User: The target is a type IV secretory system conjugative DNA transfer family protein from Piscirickettsia litoralis, possibly just one domain of it.

Target sequence: MIDQALYSLEQLNSLSNQPSYYQQEKHLNIRLRAIKDEALSLGAQAGLATESNLINKFLINYNSKLDSIFDFSQLLLNNNVLPPVISSTNNSLSVGRNSQLIRVAGRSYKIISQVKFVTAPPTWRNYLYMNYLKPSLPNKVLLPSGEEAKKLWQKNIVKGWQKGMNQAVTIYKINLNRLVRDYTGMVLYEKTLN

Starting minibinder: MKDFLDLLNEALEEEDEDNETLRMLLVGFYHFVILAGNGFEDDFDEFIEKNEEGLKIVARKSGKSLEEVKEMAKKTLKKEIEKYKKEMQ

Backbone model:
Amino acid sequence: MIDQALYSLEQLNSLSNQPSYYQQEKHLNIRLRAIKDEALSLGAQAGLATESNLINKFLINYNSKLDSIFDFSQLLLNNNVLPPVISSTNNSLSVGRNSQLIRVAGRSYKIISQVKFVTAPPTWRNYLYMNYLKPSLPNKVLLPSGEEAKKLWQKNIVKGWQKGMNQAVTIYKINLNRLVRDYTGMVLYEKTLN
Amino acid sequence: MKDFLDLLNEALEEEDEDNETLRMLLVGFYHFVILAGNGFEDDFDEFIEKNEEGLKIVARKSGKSLEEVKEMAKKTLKKEIEKYKKEMQ
Repeated sequence: MIDQALYSLEQLNSLSNQPSYYQQEKHLNIRLRAIKDEALSLGAQAGLATESNLINKFLINYNSKLDSIFDFSQLLLNNNVLPPVISSTNNSLSVGRNSQLIRVAGRSYKIISQVKFVTAPPTWRNYLYMNYLKPSLPNKVLLPSGEEAKKLWQKNIVKGWQKGMNQAVTIYKINLNRLVRDYTGMVLYEKTLN
Repeated sequence: MKDFLDLLNEALEEEDEDNETLRMLLVGFYHFVILAGNGFEDDFDEFIEKNEEGLKIVARKSGKSLEEVKEMAKKTLKKEIEKYKKEMQ
């Protein structure tokens, strides 16, 4: 004989598929948070794409001047070899097997980037042009319905948009610093050959 | 002591409709430094005139006069140009 725990009438009578009042409030709050987060994310992606495109259009006005400043073709070594990027250093590294240190005429240099074989010299465009695509629109479930959700969406889409645009300018500054670093480091390497 | 770039970055923290003008001012500032550092640009007054709208916004948000902000911008440009030239040696 199998011994079984029996249900009470009260247990069976209280079964429900309806969430408690606290669970209903939590589900609403979770949905509003999802709408907020989606608005922030969509706004940021769209703002990034928009501002990066505006920066690209600004840069077009400076094509010939930037080509004159950052002329990597003059820096190519024989056989389409791009020189290493180096920087000056005051520190002597004791790690000889790492091979990141060059000494020339009593000066020490750190290798930031190694030599490369290239099919064409890089250009400033390879550093500065940004290719951020417009975002895909979200699943319809994440779009607001009702006045409160619409206001939350509108507030956070604008907030996201501004943050995305600020991010594009930050990325531009990082890319510009990398362009200057790489160009000057290759020029410095060329000076060490003499 | 705060320079022009400090004022501009503080103005950008007020995320409002003026921010696009301020963002393009910041991009234009660094571009002028690179061009001037390589001898392709030397007209500081043209930079100031061309960017007067953005400089007015910085002045308003910083509580400084427009003339003060213009002088701070020129001073900070010269400082950044010398810094750039030193790195290019």

Reply: All structures and binding changes discussed here are a computational model's predictions, not experimental observations.

User: What does L12D do? In the binder's first helix, L12 only grazes the target's N166.

Reply: It is computed to be strongly unfavorable, and the variant cannot be placed reliably on the target. So slight a contact hardly explains this; the leucine may help hold the binder's own helices together.

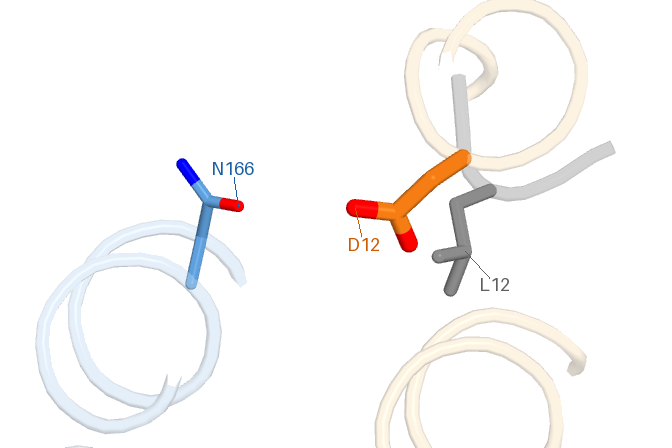
Binder substitution L12D near target N166, with the old side chain gray, the new one orange and target residues blue. These views use one predicted model apiece and draw its polar contacts as dashes; the text follows the consensus of the predictions, so the two can differ.

User: And L35N? The binder's L35, in helix 2, rests against the target's Y62 and K65.

Reply: By the score, it is far inferior to the starting design. No dependable binding arrangement emerges. Polar asparagine is probably a poor partner for the tyrosine ring and the lysine's hydrocarbon stem.

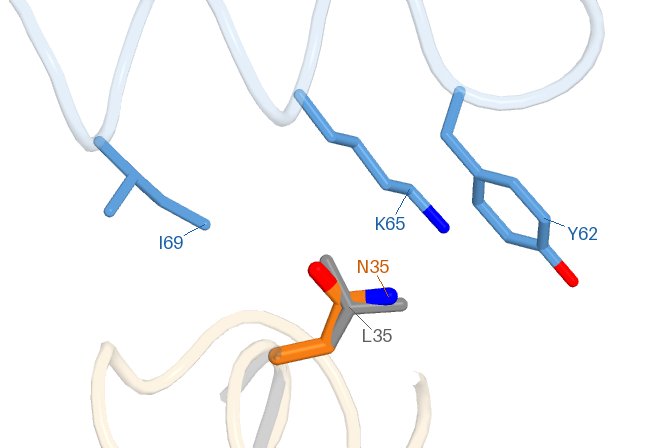
L35N, overlaid on the earlier design's pose, with target Y62, K65 and I69.

User: Binder E20, also in helix 2, sits close to the like charge of target E51. How does E20H fare?

Reply: The substitution is computed to be unfavorable, and the binder's placement becomes uncertain. Removing an apparent repulsion is not enough, perhaps because glutamate also supports the start of this helix.

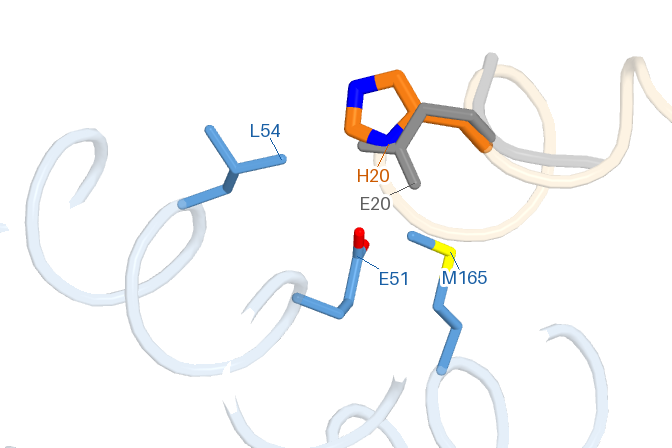
E20H with target E51, L54 and M165.

User: What about V27A? Binder V27 nestles among the target's I55, F58, V169 and Y172.

Reply: This variant is inferior by a wide margin in the score, with no trustworthy docking. Alanine lacks valine's two branching methyl groups and likely leaves this hydrophobic pocket underfilled.

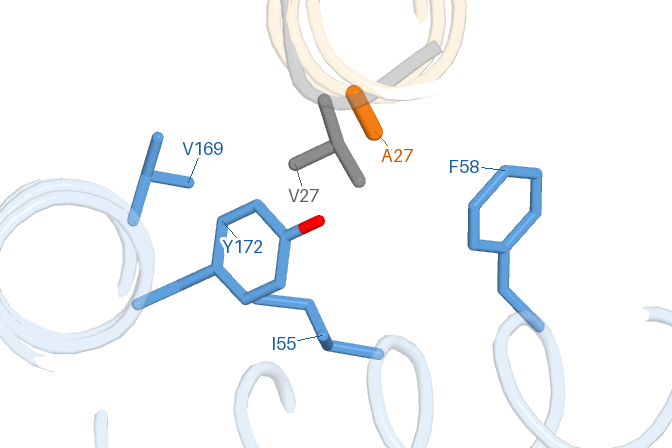
V27A, overlaid on the earlier design's pose, amid target I55, F58, V169 and Y172.

User: E20D keeps the binder's negative charge near target E51 but shortens the side chain. What happens?

Reply: It is inferior by the score, again without a reliable placement. Since histidine and aspartate both lose ground, glutamate's length or greater helix preference may matter more than charge.

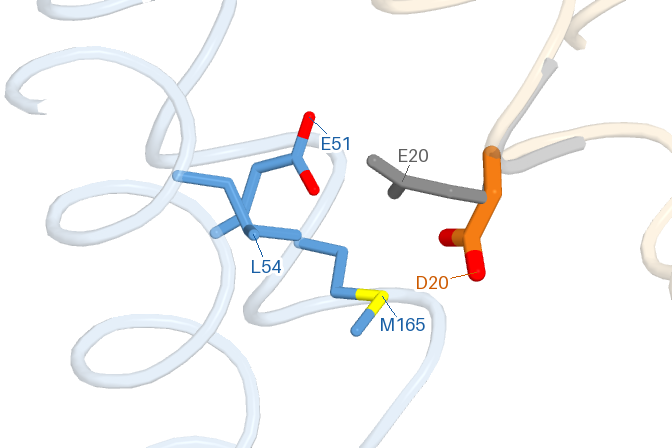
E20D beside target E51, L54 and M165.

User: At the far end of helix 2, binder N38 leans on target I69. How does N38L do?

Reply: It is computed to be unfavorable, and the complex is left poorly defined. Leucine seems a natural neighbor for isoleucine, so the contact does not explain this. Asparagine may suit the turn out of the helix.

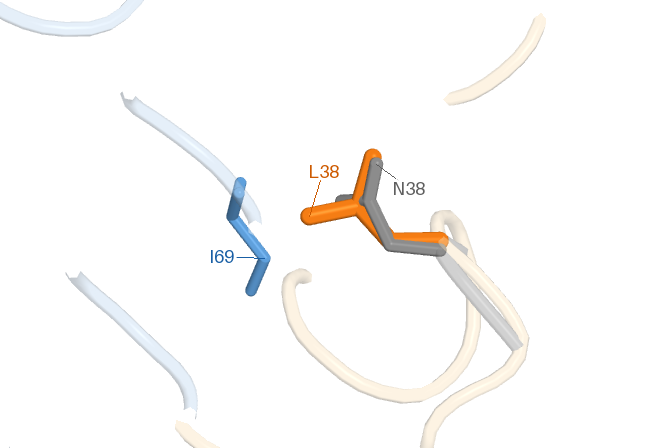
N38L, overlaid on the earlier design's pose, next to target I69.

User: Binder H31, midway along helix 2, meets the target's F58, Y62 and L66. What comes of H31F?

Reply: The variant is far superior by the score and becomes the current lead. F31 keeps those three partners, and its nonpolar ring plausibly suits their oily surface. The binder also settles differently: its E20 and M24 reach target L54, and its V27 gains a backbone hydrogen bond to target Y172. Meanwhile binder M24, I34 and L35 leave target F58, F70 and Y62, respectively. The gain may belong partly to this rearrangement.

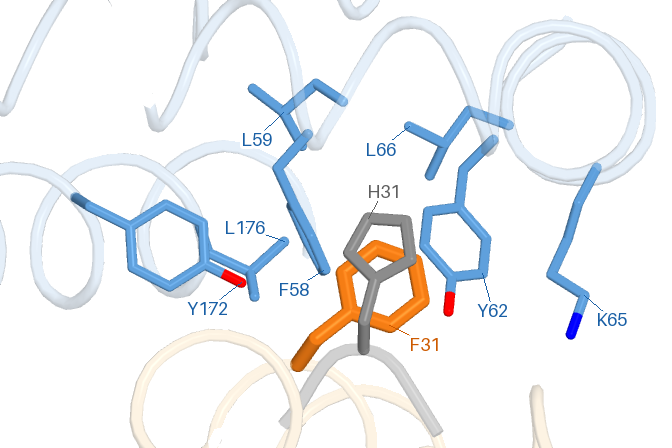
H31F among target residues including F58, Y62, L66 and Y172.

User: In that lead, K50 in the binder's third helix lies against target Y62. What does K50F give?

Reply: The score is essentially level, so the lead keeps lysine. F50 touches target N61 instead, and binder E20 is no longer close to target E51. One peripheral contact seems to be traded for another.

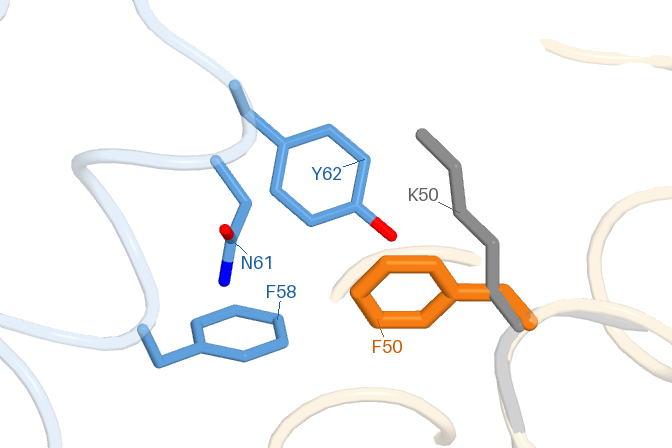
K50F with target F58, N61 and Y62.

User: Binder M24, in helix 2, now touches target L54. How about M24K?

Reply: This is computed to be favorable, and it joins H31F in the current lead. K24 still touches L54, presumably through its hydrocarbon stem. Binder R23, Y30 and I34 gain contacts with target L54, V169 and K173, respectively, though R23 loses target V169 and its hydrogen bond to Q162. The close approach of binder E20 to target E51 disappears. A positive charge may suit this acidic neighborhood, although K24 shows no salt bridge.

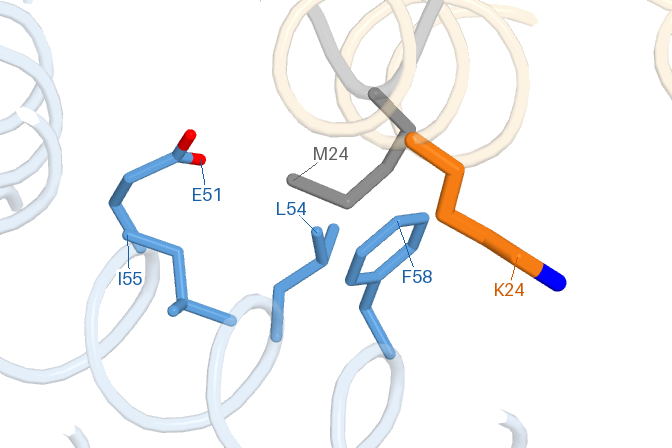
M24K with target E51, L54, I55 and F58.

User: In a binder loop, E15 just brushes the target's W161 and Q162. What is the effect of E15D?

Reply: By the score, it is inferior to the current lead. D15 hydrogen-bonds to target Q162, binder R23 does so to target N166, and binder F40 reaches target V180, but R23 loses target L54. The added polar contacts may not repay the lost packing.

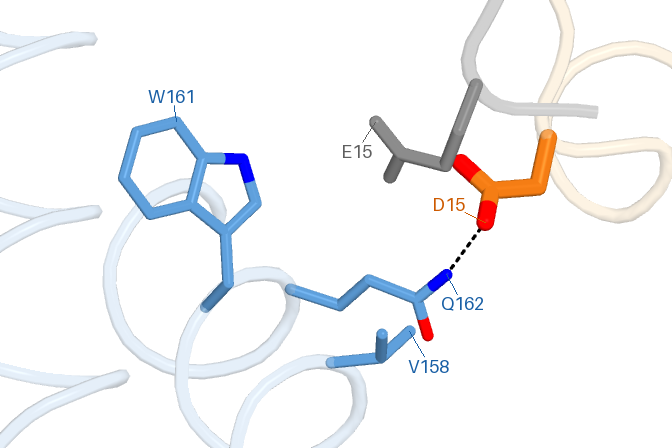
E15D near target V158, W161 and Q162.

User: In the current lead, binder K50 hydrogen-bonds to target Y62. What does K50Q do?

Reply: It is computed to be very unfavorable. Q50 makes no lasting contact with the target. Phenylalanine was tolerated in the previous lead, so the hydrogen bond may not be the whole story; keeping some contact with this edge could be what counts.

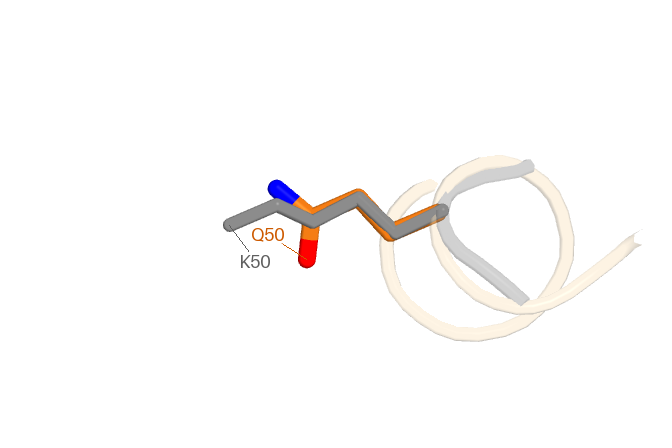
K50Q, with the old binder overlaid on the new pose and no target residue near enough to draw.

User: F31H restores the binder's histidine where F31 touches target F58, Y62 and L66. How does it compare?

Reply: It is computed to be about neutral, and the lead retains F31. H31 touches F58 and L66 and hydrogen-bonds to target Y172, which loses its bond to the binder's V27 backbone. Binder E46 also forms a salt bridge with target K65. These polar contacts may compensate. With K24 present, phenylalanine's earlier advantage is no longer evident, so it appears to depend on context.

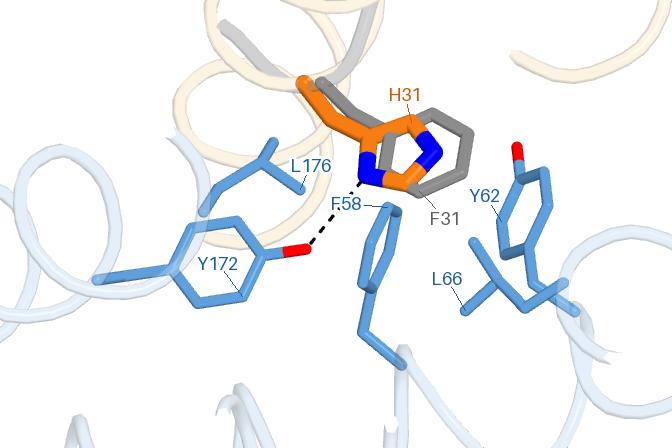
F31H with target F58, Y62, L66 and Y172.

User: And F31Y, which adds a hydroxyl to the binder's ring facing target F58, Y62 and L66?

Reply: That variant is greatly inferior by the score. Y31 keeps all three neighbors, but the binder moves and its V27 backbone loses the hydrogen bond to target Y172. Histidine's polarity is tolerated, so tyrosine's extra length is the likelier problem.

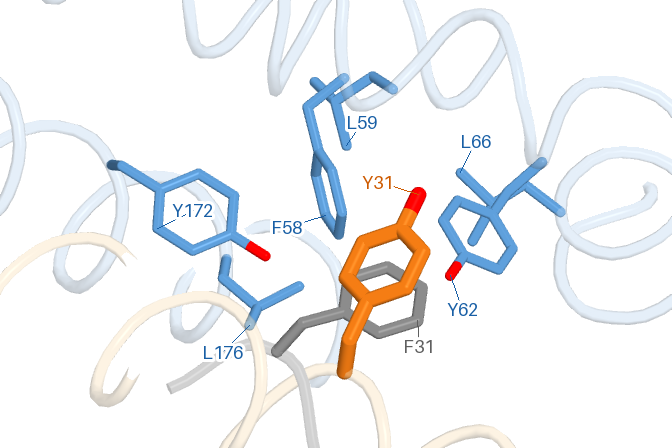
F31Y among target residues including F58, Y62, L66 and Y172.

User: Binder E13, in helix 1, makes only glancing contact with target Q162. What follows from E13D?

Reply: The substitution is computed to be highly unfavorable. D13 has no persistent target partner, and the binder repositions. Its L12 backbone hydrogen-bonds to target N166 and its E15 forms a salt bridge with target K163, while its R23, Y30 and I34 lose target L54, V169 and K173. Aspartate may unsettle the end of helix 1, though the original contact explains little.

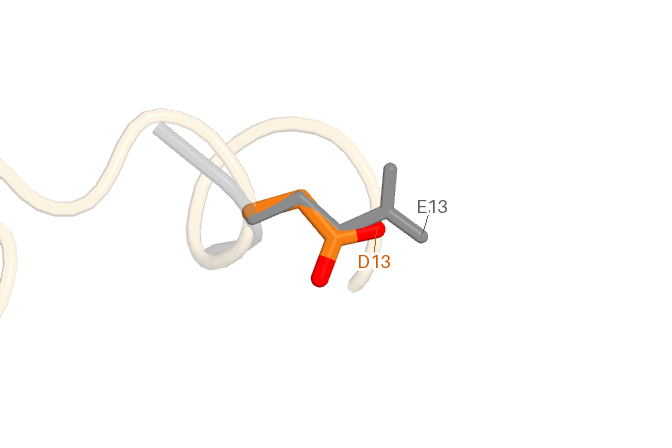
E13D, with the old binder overlaid on the new pose and no target residue within drawing range.

User: Binder V27 now contacts target I55, F58 and Y172, with its backbone bonded to Y172. What about V27I?

Reply: By the score, V27I is markedly inferior. I27 keeps these interactions and adds target V169, but the binder slides, with the same gains and losses elsewhere as in E13D. Alanine also fared badly in the starting design, suggesting a pocket closely sized for valine.

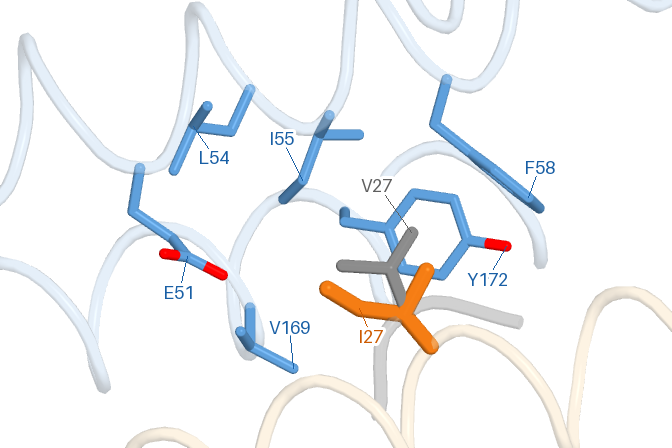
V27I surrounded by target residues including I55, F58, V169 and Y172.

User: Binder R23 lies along target E51, L54 and M165 and forms a salt bridge with E51. How does R23N turn out?

Reply: It is computed to be severely unfavorable, and no credible placement is found. Short, neutral asparagine probably supplies neither the charge for E51 nor the reach to cover L54 and M165.

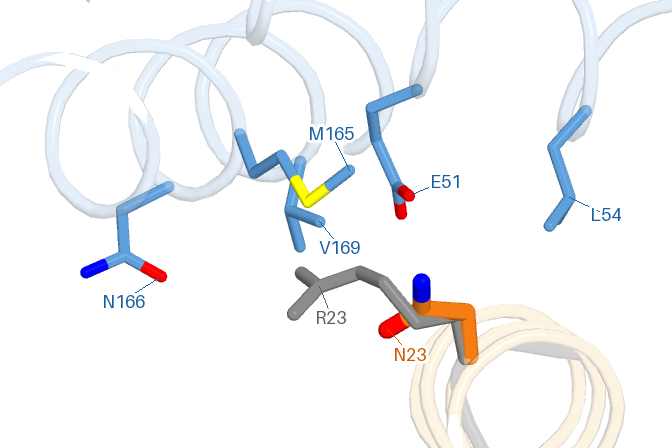
R23N, overlaid on the earlier design's pose, with target residues including E51, L54 and M165.

User: What does F31S do, replacing the binder's ring against target F58, Y62 and L66 with a small polar group?

Reply: The result is much inferior by the score. S31 retains only F58 and hydrogen-bonds to target Y172. The binder shifts, gaining the same target N166 and K163 interactions as E13D, while its R23, V27 backbone and Y30 lose target L54, Y172 and V169. Histidine makes a Y172 bond too without this penalty, so the missing bulk is the likely cause.

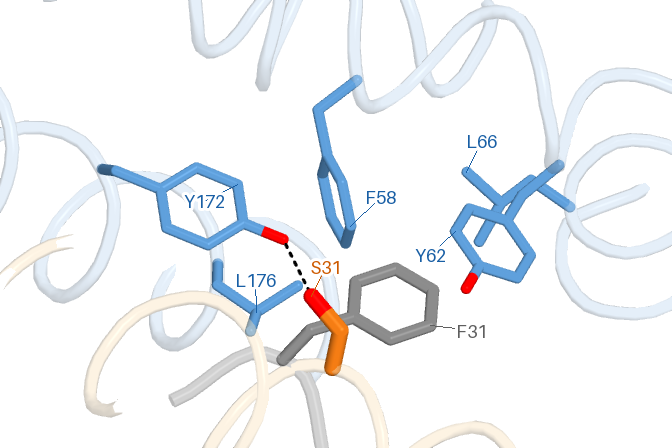
F31S with target F58, Y62, L66 and Y172.

User: In the loop after helix 2, binder F40 sits against target I69, F70, Y183 and T184. How does F40Y fare?

Reply: It is computed to be unfavorable by a large margin. Y40 touches only target K65 and I69, and the binder is displaced. Its E15 pairs with target K163 and its N19 hydrogen-bonds to target N166, but its R23, Y30 and I34 lose target L54, V169 and K173. The hydroxyl probably fits poorly in this largely hydrophobic patch.

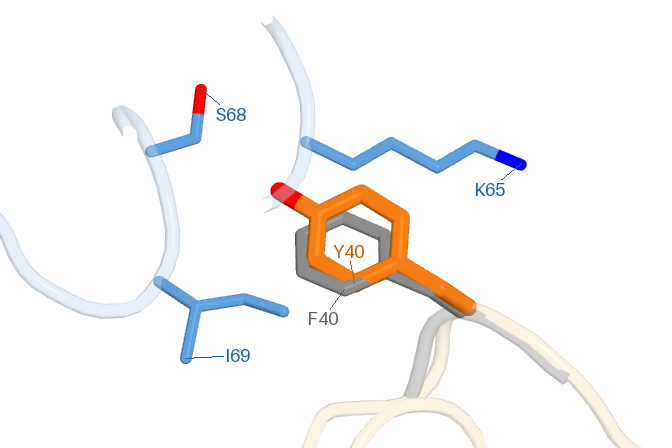
F40Y, with the old binder overlaid on the new pose, near target K65, S68 and I69.

User: Which design is best overall?

Reply: The one carrying H31F and M24K. It is far superior to the start by the score, and its interface is predicted with confidence.

Final sequence: MKDFLDLLNEALEEEDEDNETLRKLLVGFYFFVILAGNGFEDDFDEFIEKNEEGLKIVARKSGKSLEEVKEMAKKTLKKEIEKYKKEMQ

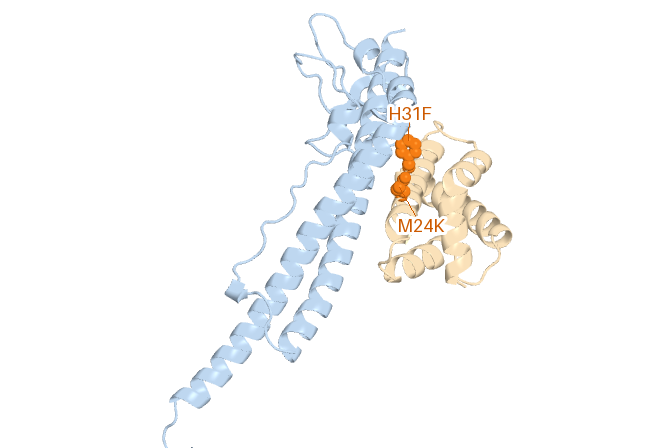
The whole final complex, with the target pale blue, the binder pale orange and the side chains that differ from the start as orange spheres.

User: What does this target want from a binder?

Reply: The predictions favor a helix laid across the target's two helical stretches, around E51 to I69 and W161 to T184, with closely fitted side chains. Binder position 27 favors valine against target I55, F58 and Y172. Position 31 favors a ring without tyrosine's extra length: phenylalanine, or histidine when K24 is present. Position 40 favors phenylalanine against target I69, F70, Y183 and T184. Leucine is preferred to asparagine at binder position 35, while binder Y30 and I34 cover the target's surface from V169 to N177.

Around target E51 and L54, the predictions favor long, positive side chains, with arginine at binder position 23 and lysine at 24. On another edge, binder E41 pairs with target K65, and binder K50 bonds to target Y62, where glutamine is a poor replacement.

The predictions disfavor shrinking the central side chains, enlarging binder V27, adding a hydroxyl to binder F31 or F40, and placing aspartate at binder positions 12, 13, 15 or 20. Binder E20 and N38 also fare better than the replacements tried. New polar contacts at the rim repeatedly fail to offset rearrangements that cost packing against target L54, V169 and K173.